# Reading a Two-Helix Grip on an Acetyltransferase

## The target and its site

The target is an acetyltransferase from Intestinibaculum porci, and the sequence shown may be one domain of it. Enzymes of this kind move an acetyl group from a donor molecule to an acceptor. The binder is a minibinder of 64 residues. Every structure and outcome below is a computer model's prediction, and no experiment has tested any of them.

Target sequence: MSVRRVFQDPAGFAGVGDVRIETMVRHYDITLDQEFDDQDGLETRYILLLDDTLPVATCRLHLENEAKIERVSVLPAYQHQGLGSKLLQEAEAWLKELGYYHIVITSRDEAVGFYEKNGYKRMDKAPLDAGLFVCIYVEKELGE

Starting design: MLSKKELRELLKALSEIYLEILDYAKKKASETDDEDEKDFYIEVGVAAFMIYVEIAKAIRRSMQ

Structure prediction before any mutation:
Amino acid sequence: MSVRRVFQDPAGFAGVGDVRIETMVRHYDITLDQEFDDQDGLETRYILLLDDTLPVATCRLHLENEAKIERVSVLPAYQHQGLGSKLLQEAEAWLKELGYYHIVITSRDEAVGFYEKNGYKRMDKAPLDAGLFVCIYVEKELGE
Amino acid sequence: MLSKKELRELLKALSEIYLEILDYAKKKASETDDEDEKDFYIEVGVAAFMIYVEIAKAIRRSMQ
């Protein structure tokens, strides 16, 4: 399994797209315009995991006043093999290199346990009602 | 200027067109043993995705 840090990388970005299309658009009948938003582009950073040349898992890094990890996606055939945790580890390492030590994630309710196993804690903050589902804010402070 | 409804319809049509291009490119890449031809279709998919992303952003800005 190889790791690719995607930034201003057309081929890598297309690989990110492939994973999200397969996991969200085709699997959950979500349209392409619902899945991809204005934060997606060549200027956005992503972690991409590959099995040889095949993109299999990805997440998006959002870098403003606080760092966020978003759109954690793993192909169904590759789930339950620790790749989600690998994505978080690689994203956190890159964010730390960029000077970000406080990470926030907006987690779907059913995924909170996964983030807690990876050292995230629920924030003292009201859940986000996004209409389609409720999201829980979780956070992590990275060690020096 | 298109209405918000017309812009949503255009965005849906764009999404369908890109997915058709992606499916075509993946099919053609899988059917060939010629590495140059395979690389061409991979590049078509990459270009189509980047164009989709930029056009979709332009459409969304028009709805705001």
């Amino acid at each position: 399994m190889s790791v690719r840090r995607v930034f201003q990388d057309p081929a890598g970005f297309a690989g990110v797209g492939d994973v999200r299309i397969e996991t969200m658009v085709r699997h959950y009948d979500i349209t392409l315009d619902q899945e991809f938003d204005d934060q997606d582009g060549l200027e956005t950073r992503y972690i991409l995991l590959l099995d040889d040349t095949l993109p299999v898992a990805t997440c998006r890094l959002h870098l403003e006043n606080e760092a966020k990890i978003e759109r954690v996606s793993v192909l169904p055939a590759y789930q339950h093999q620790g790749l989600g945790s690998k994505l978080l580890q690689e994203a956190e390492a890159w964010l730390k290199e960029l000077g970000y030590y406080h990470i926030v994630i907006t987690s779907r309710d059913e995924a909170v346990g996964f983030y807690e196993k990876n050292g995230y804690k629920r924030m003292d903050k009201a859940p986000l009602d996004a209409g389609l589902f409720v999201c829980i804010y979780v956070e992590k402070e990275l060690g020096e | 200027m298109l209405s918000k409804k017309e812009l949503r319809e255009l965005l849906k049509a764009l999404s369908e067109i890109y997915l058709e291009i992606l499916d075509y490119a993946k099919k053609k890449a899988s059917e060939t043993d010629d590495e140059d031809e395979k690389d061409f279709y991979i590049e078509v998919g990459v270009a189509a995705f980047m164009i989709y992303v930029e056009i979709a952003k332009a459409i969304r800005r028009s709805m705001q």

The site combines helical and loop residues of the target. Pro10, Ala11, Phe13 and Ala14 form a hydrophobic stretch, Asp18, Ile21 and Arg26 mix charge with grease, and Leu32 and Asp33 lead into a loop rich in acid: Asp37, Asp38 and Asp40. Two binder helices cover it. Which of their side chains matter, and what can replace them?

## Both helices across the site

Problem: The starting design is the current lead. What if it takes L22M and D23G on helix 1, with V53M and K57A on helix 2?

Solution: This variant is predicted to bind far worse, so the lead stands. Binder Asp23 had a salt bridge with target Arg26, and Lys57 lay against Asp38 and hydrogen-bonded to the backbone of Asp40; Gly23 and Ala57 hold nothing steady. Met22 gains Ala14 and Asp18, and Met53 keeps Phe13 while adding Phe36 and Asp40. The whole pose also shifts. Losing two charged side chains probably hurts, but four replacements share the result.

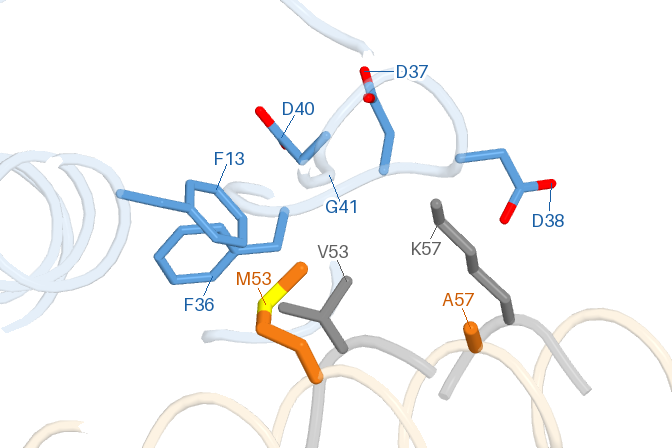
Close-up of V53M and K57A, with the old side chains in gray, the new ones in orange and target residues Phe13, Phe36, Asp37, Asp38, Asp40 and Gly41 in blue. Throughout, dashed lines are the polar contacts of just the one model drawn; the text goes by what most predictions agree on, which may be fewer bonds.

Problem: Can the lead accept Y18R on helix 1 together with R60Q near the end of helix 2?

Solution: No: binding is predicted to be far worse. In the lead, Tyr18 only grazes target Leu32, while Arg60 hydrogen-bonds to the backbone of Asp33 and Phe36. The model gives no reliable pose for the pair, so their new contacts are unknown. Glutamine lacks arginine's positive charge, a plausible handicap beside an acidic loop.

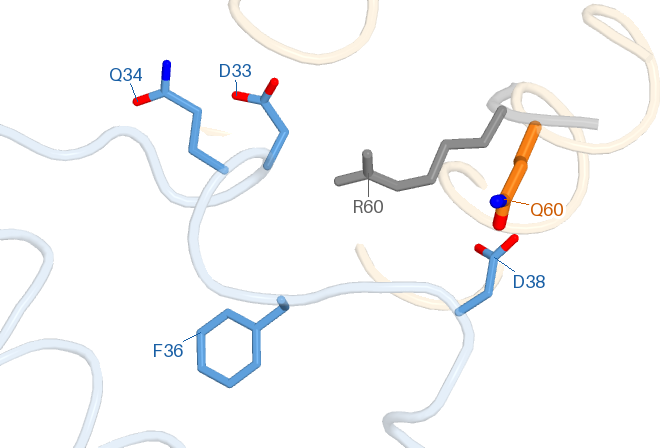
R60Q, with the variant laid onto the earlier design's pose, near target residues Asp33, Gln34, Phe36 and Asp38.

Problem: What follows from Y18L and L19F, neighbors on helix 1?

Solution: The pair is predicted to impair binding severely. Leu19 had rested on target Ile21, and Tyr18 had touched Leu32 lightly. Both replacements are hydrophobic, yet the model cannot place them with confidence. The contacts don't explain the drop, nor show which replacement matters more.

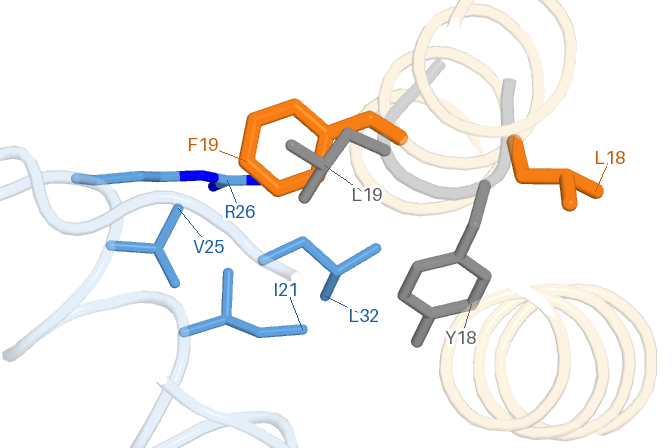
Close-up of Y18L and L19F beside target residues Ile21, Val25, Arg26 and Leu32.

Problem: How does the lead respond to Y18D on helix 1 with V46H, Y52L and K57E on helix 2?

Solution: It is predicted to bind far worse. Val46 had covered Pro10, Ala11 and Ala14 of the target; Tyr52 had packed against Leu32 and hydrogen-bonded to the backbone of Leu32 and Asp33; Lys57 had served the acidic loop. No trustworthy pose shows what the new side chains do. K57E puts negative charge where the target is already negative, a likely penalty, though one of four changes.

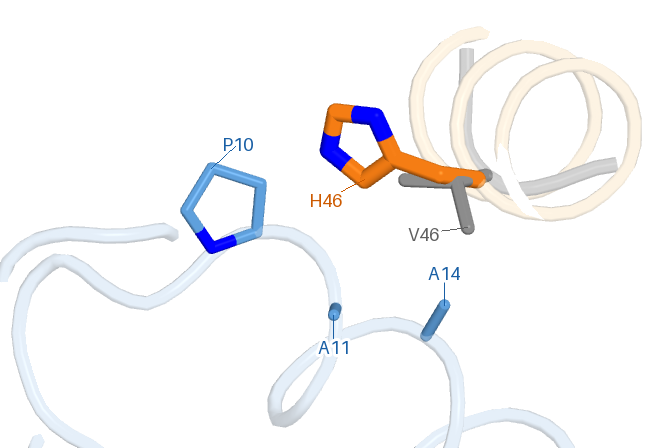
Close-up of V46H against target residues Pro10, Ala11 and Ala14.

## Helix 1 beside Asp18 and Ile21

Problem: What does L22Y do alone, in the middle of helix 1?

Solution: This single replacement is predicted to make binding far worse. Leu22 barely met target Ile21, whereas Tyr22 hydrogen-bonds to the backbone of Ala14, and binder Phe49 picks up Ile21. In exchange, Leu11 loses Asp33, Ser15 loses Leu32, and Tyr52 loses its hydrogen bond to the backbone of Asp33. The bulkier tyrosine may cost the neighbors more than it earns.

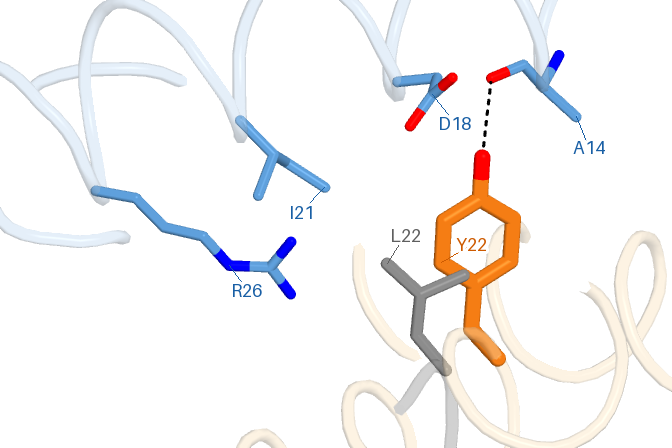
Close-up of L22Y with target residues Ala14, Asp18, Ile21 and Arg26.

Problem: Suppose position 22 shrinks instead, through L22A, alongside K26E on helix 1 and F49H and R60T on helix 2. What then?

Solution: Binding is again predicted to be far worse. Lys26 had paired with target Asp18, Phe49 had packed against Phe13, Ala14, Gly17 and Phe36, and Arg60 had held the backbone of Asp33 and Phe36. The variant has no dependable pose. K26E sets acid against acid, which probably hurts, but the four effects cannot be separated.

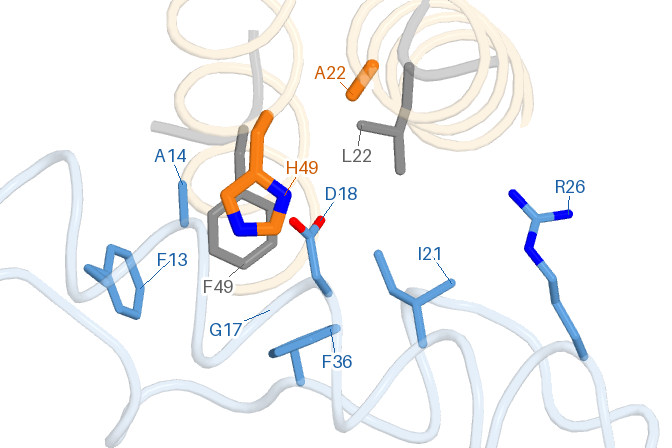
L22A and F49H, with the variant laid onto the earlier design's pose, near target residues Phe13, Ala14, Gly17, Asp18, Ile21, Arg26 and Phe36.

Problem: What if Lys26 gives way through K26T, while E37L, E43R and V44I alter helix 2?

Solution: The variant is predicted to bind far worse. Thr26 has no steady contact where Lys26 had its salt bridge with target Asp18. Positions 37, 43 and 44 touch nothing steadily before or after. Elsewhere, Leu19 gains Val25, Ser15 loses Leu32 and Val46 loses Pro10. The missing positive charge is a reasonable suspect, not a proven one.

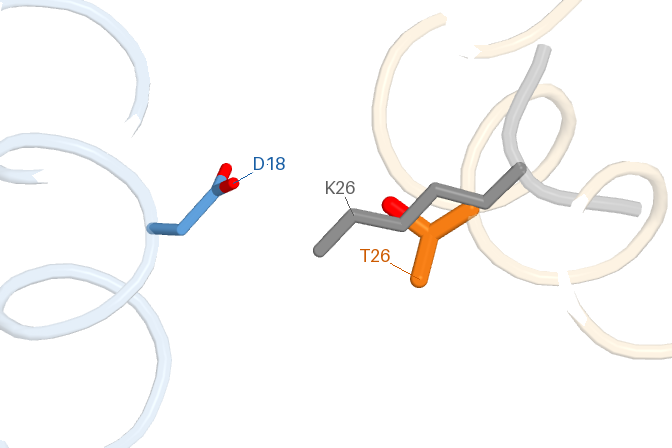
Close-up of K26T facing target residue Asp18.

## The greasy stretch under helix 2

Problem: Does M50I, one hydrophobic side chain for another on helix 2, change anything?

Solution: It is predicted to improve binding, and the variant becomes the current lead. Met50 packed against target Pro10, Phe13 and Leu42, and Ile50 packs against the same three. With only one replacement made, the gain belongs to it. Isoleucine suits these hydrophobic neighbors, but the unchanged contacts don't reveal why it does better than methionine.

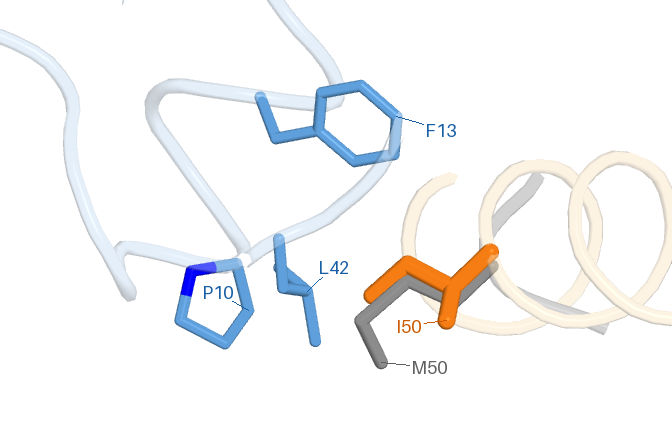
Close-up of M50I against target residues Pro10, Phe13 and Leu42.

Problem: With Ile50 in place, what do V46I on helix 2 and Q64R at the binder's tail add?

Solution: Predicted binding stays about the same, and neither replacement is carried forward. Ile46 covers target Pro10, Ala11 and Ala14 just as Val46 did. Gln64 merely brushed Asp38, and Arg64 finds no steady partner. With so little altered at the interface, a flat result is unsurprising.

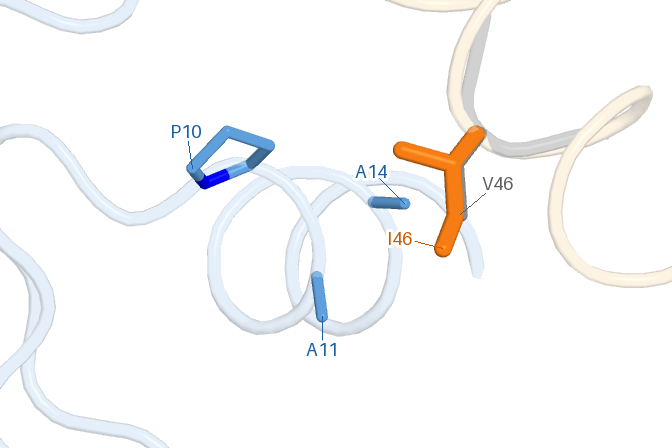
Close-up of V46I over target residues Pro10, Ala11 and Ala14.

## Helix 1 beside Asp18, once more

Problem: Does L22Y fare differently now that the lead carries Ile50?

Solution: It is still predicted to bind far worse. Tyr22 now hydrogen-bonds to target Asp18, but Leu11 loses Asp33, Ser15 loses Leu32, and Ile50 itself loses Leu42. One polar contact apparently doesn't repay the packing lost around it.

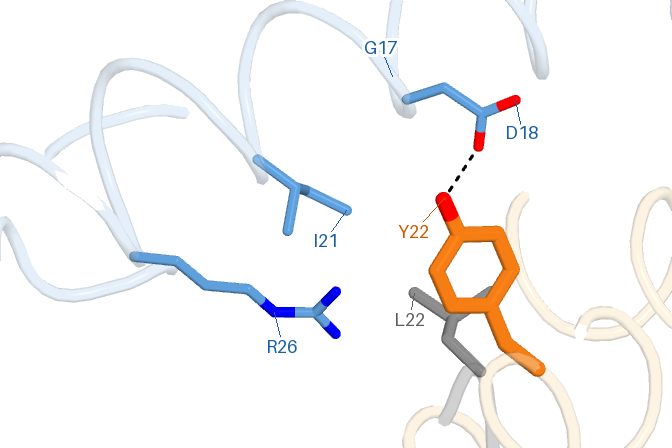
Close-up of L22Y with target residues Gly17, Asp18, Ile21 and Arg26.

Problem: Could V46I on helix 2 make room for L22Y on helix 1?

Solution: The combination is predicted to impair binding strongly. Tyr22 both hydrogen-bonds to target Asp18 and packs on Ile21, and Ile46 keeps its three contacts. Yet the same losses return at Leu11, Ser15 and Ile50. Those losses may outweigh the tyrosine's better footing.

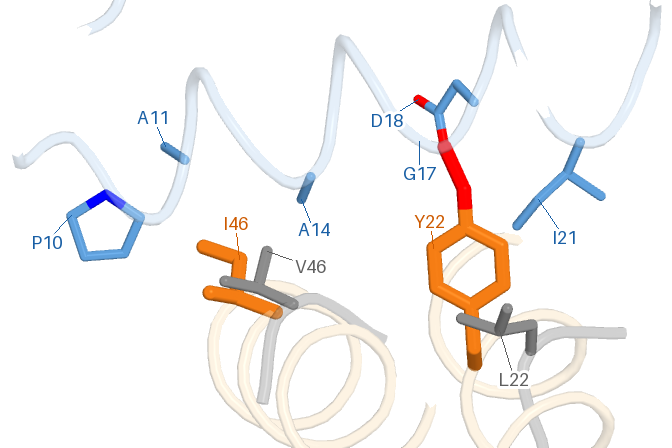
Close-up of V46I and L22Y with target residues Pro10, Ala11, Ala14, Gly17, Asp18 and Ile21.

Problem: What if L22Y comes with K28E, also on helix 1?

Solution: Binding is predicted to be far worse here too. Tyr22 hydrogen-bonds to both the backbone and the side chain of target Asp18. Lys26 also packs on Asp18, Val53 reaches Phe36 and Lys57 reaches Asp37. Position 28 has no steady contact either way. Leu11 loses Asp33, while Ser15 and Leu19 both lose Leu32. Weakened hydrophobic cover at Leu32 is one possible reason.

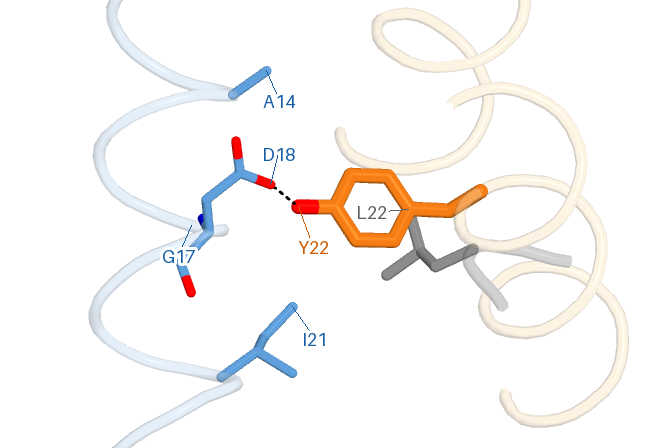
Close-up of L22Y with target residues Ala14, Gly17, Asp18 and Ile21.

## The Leu32 corner

Problem: Tyr52 sits on helix 2. Can histidine stand in for it, as Y52H?

Solution: Apparently not, since the variant is predicted to bind far worse. Tyr52 packs on target Leu32 and hydrogen-bonds to the backbone of Leu32 and Asp33. No convincing pose shows what His52 does instead. Histidine is smaller and more polar, so it may cover Leu32 less well. Here the loss does trace to a single replacement.

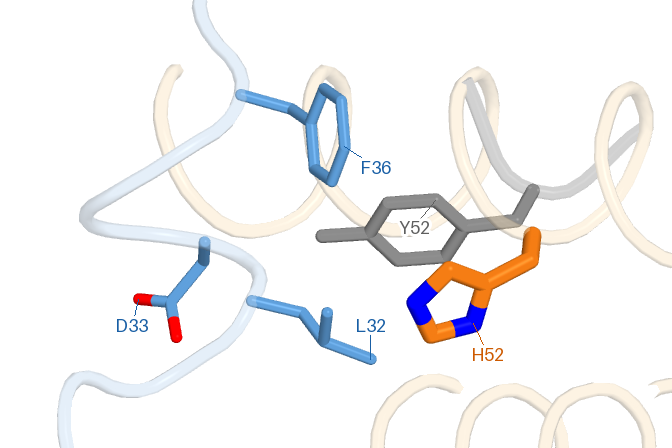
Close-up of Y52H near target residues Leu32, Asp33 and Phe36.

Problem: What happens when L19K on helix 1 joins V46I on helix 2?

Solution: The pair is predicted to bind better and becomes the current lead. Lys19 still packs on target Val25 and Leu32, as Leu19 did, although its positive charge lies near that of Arg26. Ile46 repeats the contacts of Val46. Ser15 trades its packing on Leu32 for a hydrogen bond to the backbone of Asp33. That new bond may help, but the credit cannot be divided between the two replacements.

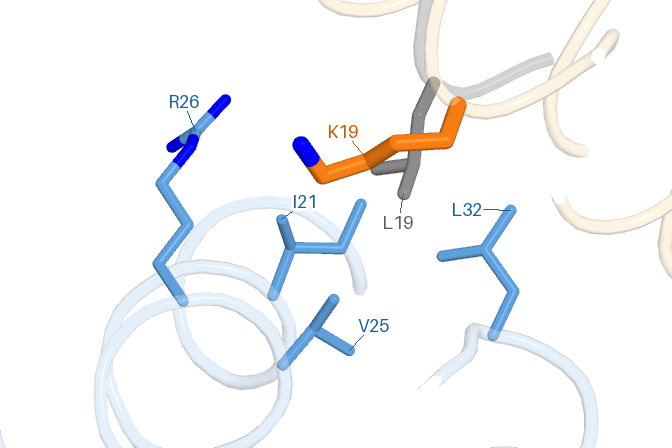
Close-up of L19K with target residues Ile21, Val25, Arg26 and Leu32.

## Positions 19, 22 and 25 together

Problem: Against this new lead, with Lys19 and Ile46, what does L22Y do?

Solution: It is predicted to bind far worse. Tyr22 hydrogen-bonds to target Asp18 and packs on Ile21, which Phe49 also reaches. But Leu11 loses Asp33, Ser15 loses its bond to the backbone of Asp33, and Lys19 loses Val25. As before, local gains seem to be paid for by the neighbors.

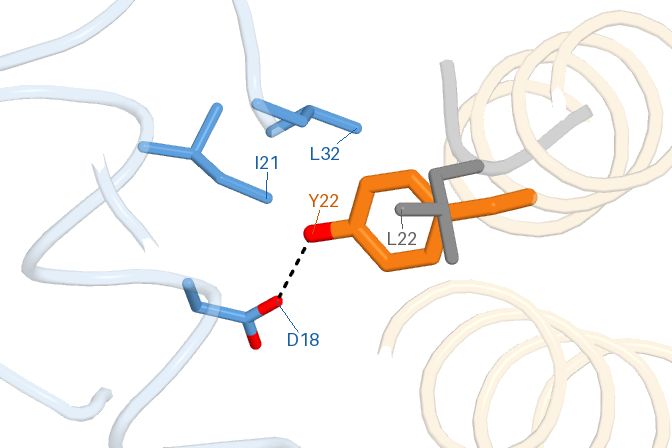
Close-up of L22Y with target residues Asp18, Ile21 and Leu32.

Problem: Does adding A25S, one turn further along helix 1, change the verdict on L22Y?

Solution: No, the pair is predicted to impair binding severely. Ala25 had no steady target contact, and Leu22 only skimmed Ile21 and Leu32. The model yields no firm pose for either new side chain, so the contacts cannot account for the result.

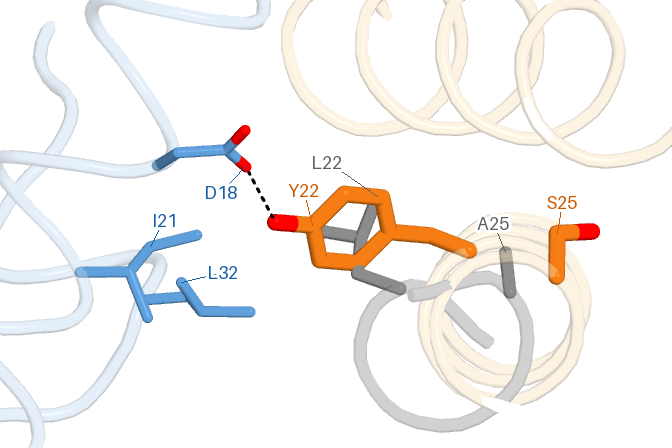
Close-up of L22Y and A25S near target residues Asp18, Ile21 and Leu32.

Problem: Now take K19L, L22Y and A25S on helix 1 with I55G on helix 2. Where does that leave the lead?

Solution: The variant is predicted to bind better and takes over as the current lead. Tyr22 packs on target Asp18, Ile21 and Glu22 and hydrogen-bonds to Glu22. Leu19 keeps Leu32 but gives up Val25, and the like charge near Arg26 is gone. Ser15 returns to Leu32 and Tyr18 gains Ile21, while Ser15 and Tyr52 lose their hydrogen bonds to the backbone of Asp33. Positions 25 and 55 touch nothing steadily. Better packing around Ile21 and Leu32 may explain the gain, which belongs to the set as a whole.

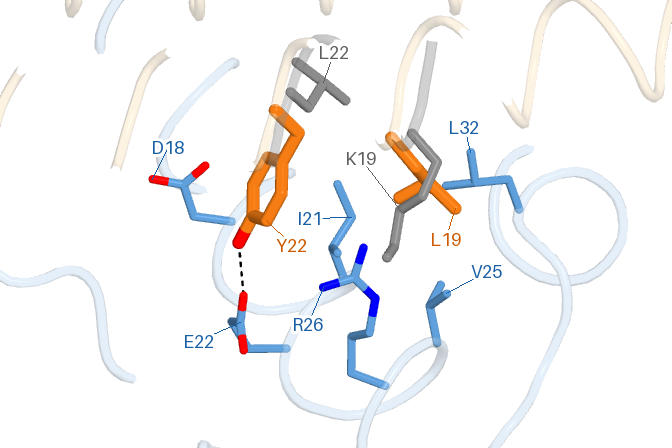
Close-up of K19L and L22Y with target residues Asp18, Ile21, Glu22, Val25, Arg26 and Leu32.

This last variant is the overall best, predicted to bind far better than the starting design. It differs from that design by L22Y, A25S, V46I, M50I and I55G.

Final design: MLSKKELRELLKALSEIYLEIYDYSKKKASETDDEDEKDFYIEVGIAAFIIYVEGAKAIRRSMQ

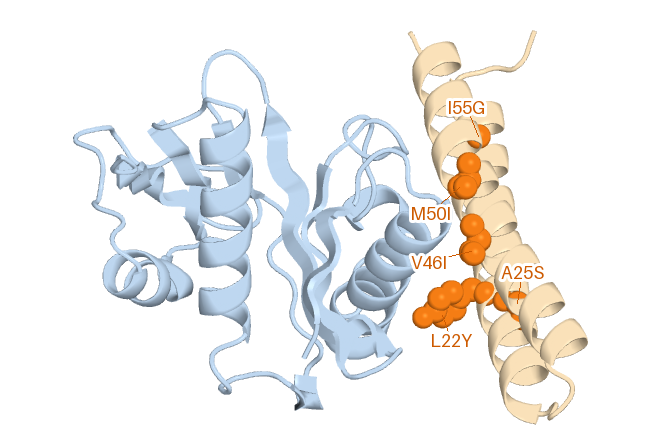
The whole final complex, with the target in pale blue, the binder in pale orange and the side chains that differ from the start as orange spheres.

## What this target wants from a binder

The predictions favor a hydrophobic core on helix 2. Isoleucine at 50 has the clearest support, from a variant of its own. Valine and isoleucine both suit 46, over Pro10, Ala11 and Ala14. Phe49 fills the space near Phe13 and Phe36, and histidine appears only in failing company at 46 and 49.

At the Leu32 corner they favor Tyr52, whose replacement by histidine fails alone. Position 19 accepts leucine or lysine; phenylalanine fails there, though only alongside Y18L. Tyr18 is best kept, since every variant that changes it does far worse, always with other replacements present.

Charge should answer charge: Asp23 for Arg26, Lys26 for Asp18, and Lys57 and Arg60 for the acidic loop. Removing or reversing these charges accompanies a large predicted loss each time, but never in isolation, so this lesson is likely rather than settled.

Position 22 teaches the most caution. Tyrosine fails there repeatedly, even with Leu19, Ile46 and Ile50 all present, and succeeds only once A25S and I55G join them. Neither of those touches the target steadily, so the contacts leave their role unexplained. The predictions favor judging Tyr22 together with its surroundings, and avoiding any new contact that costs the grip on Leu32 and Asp33.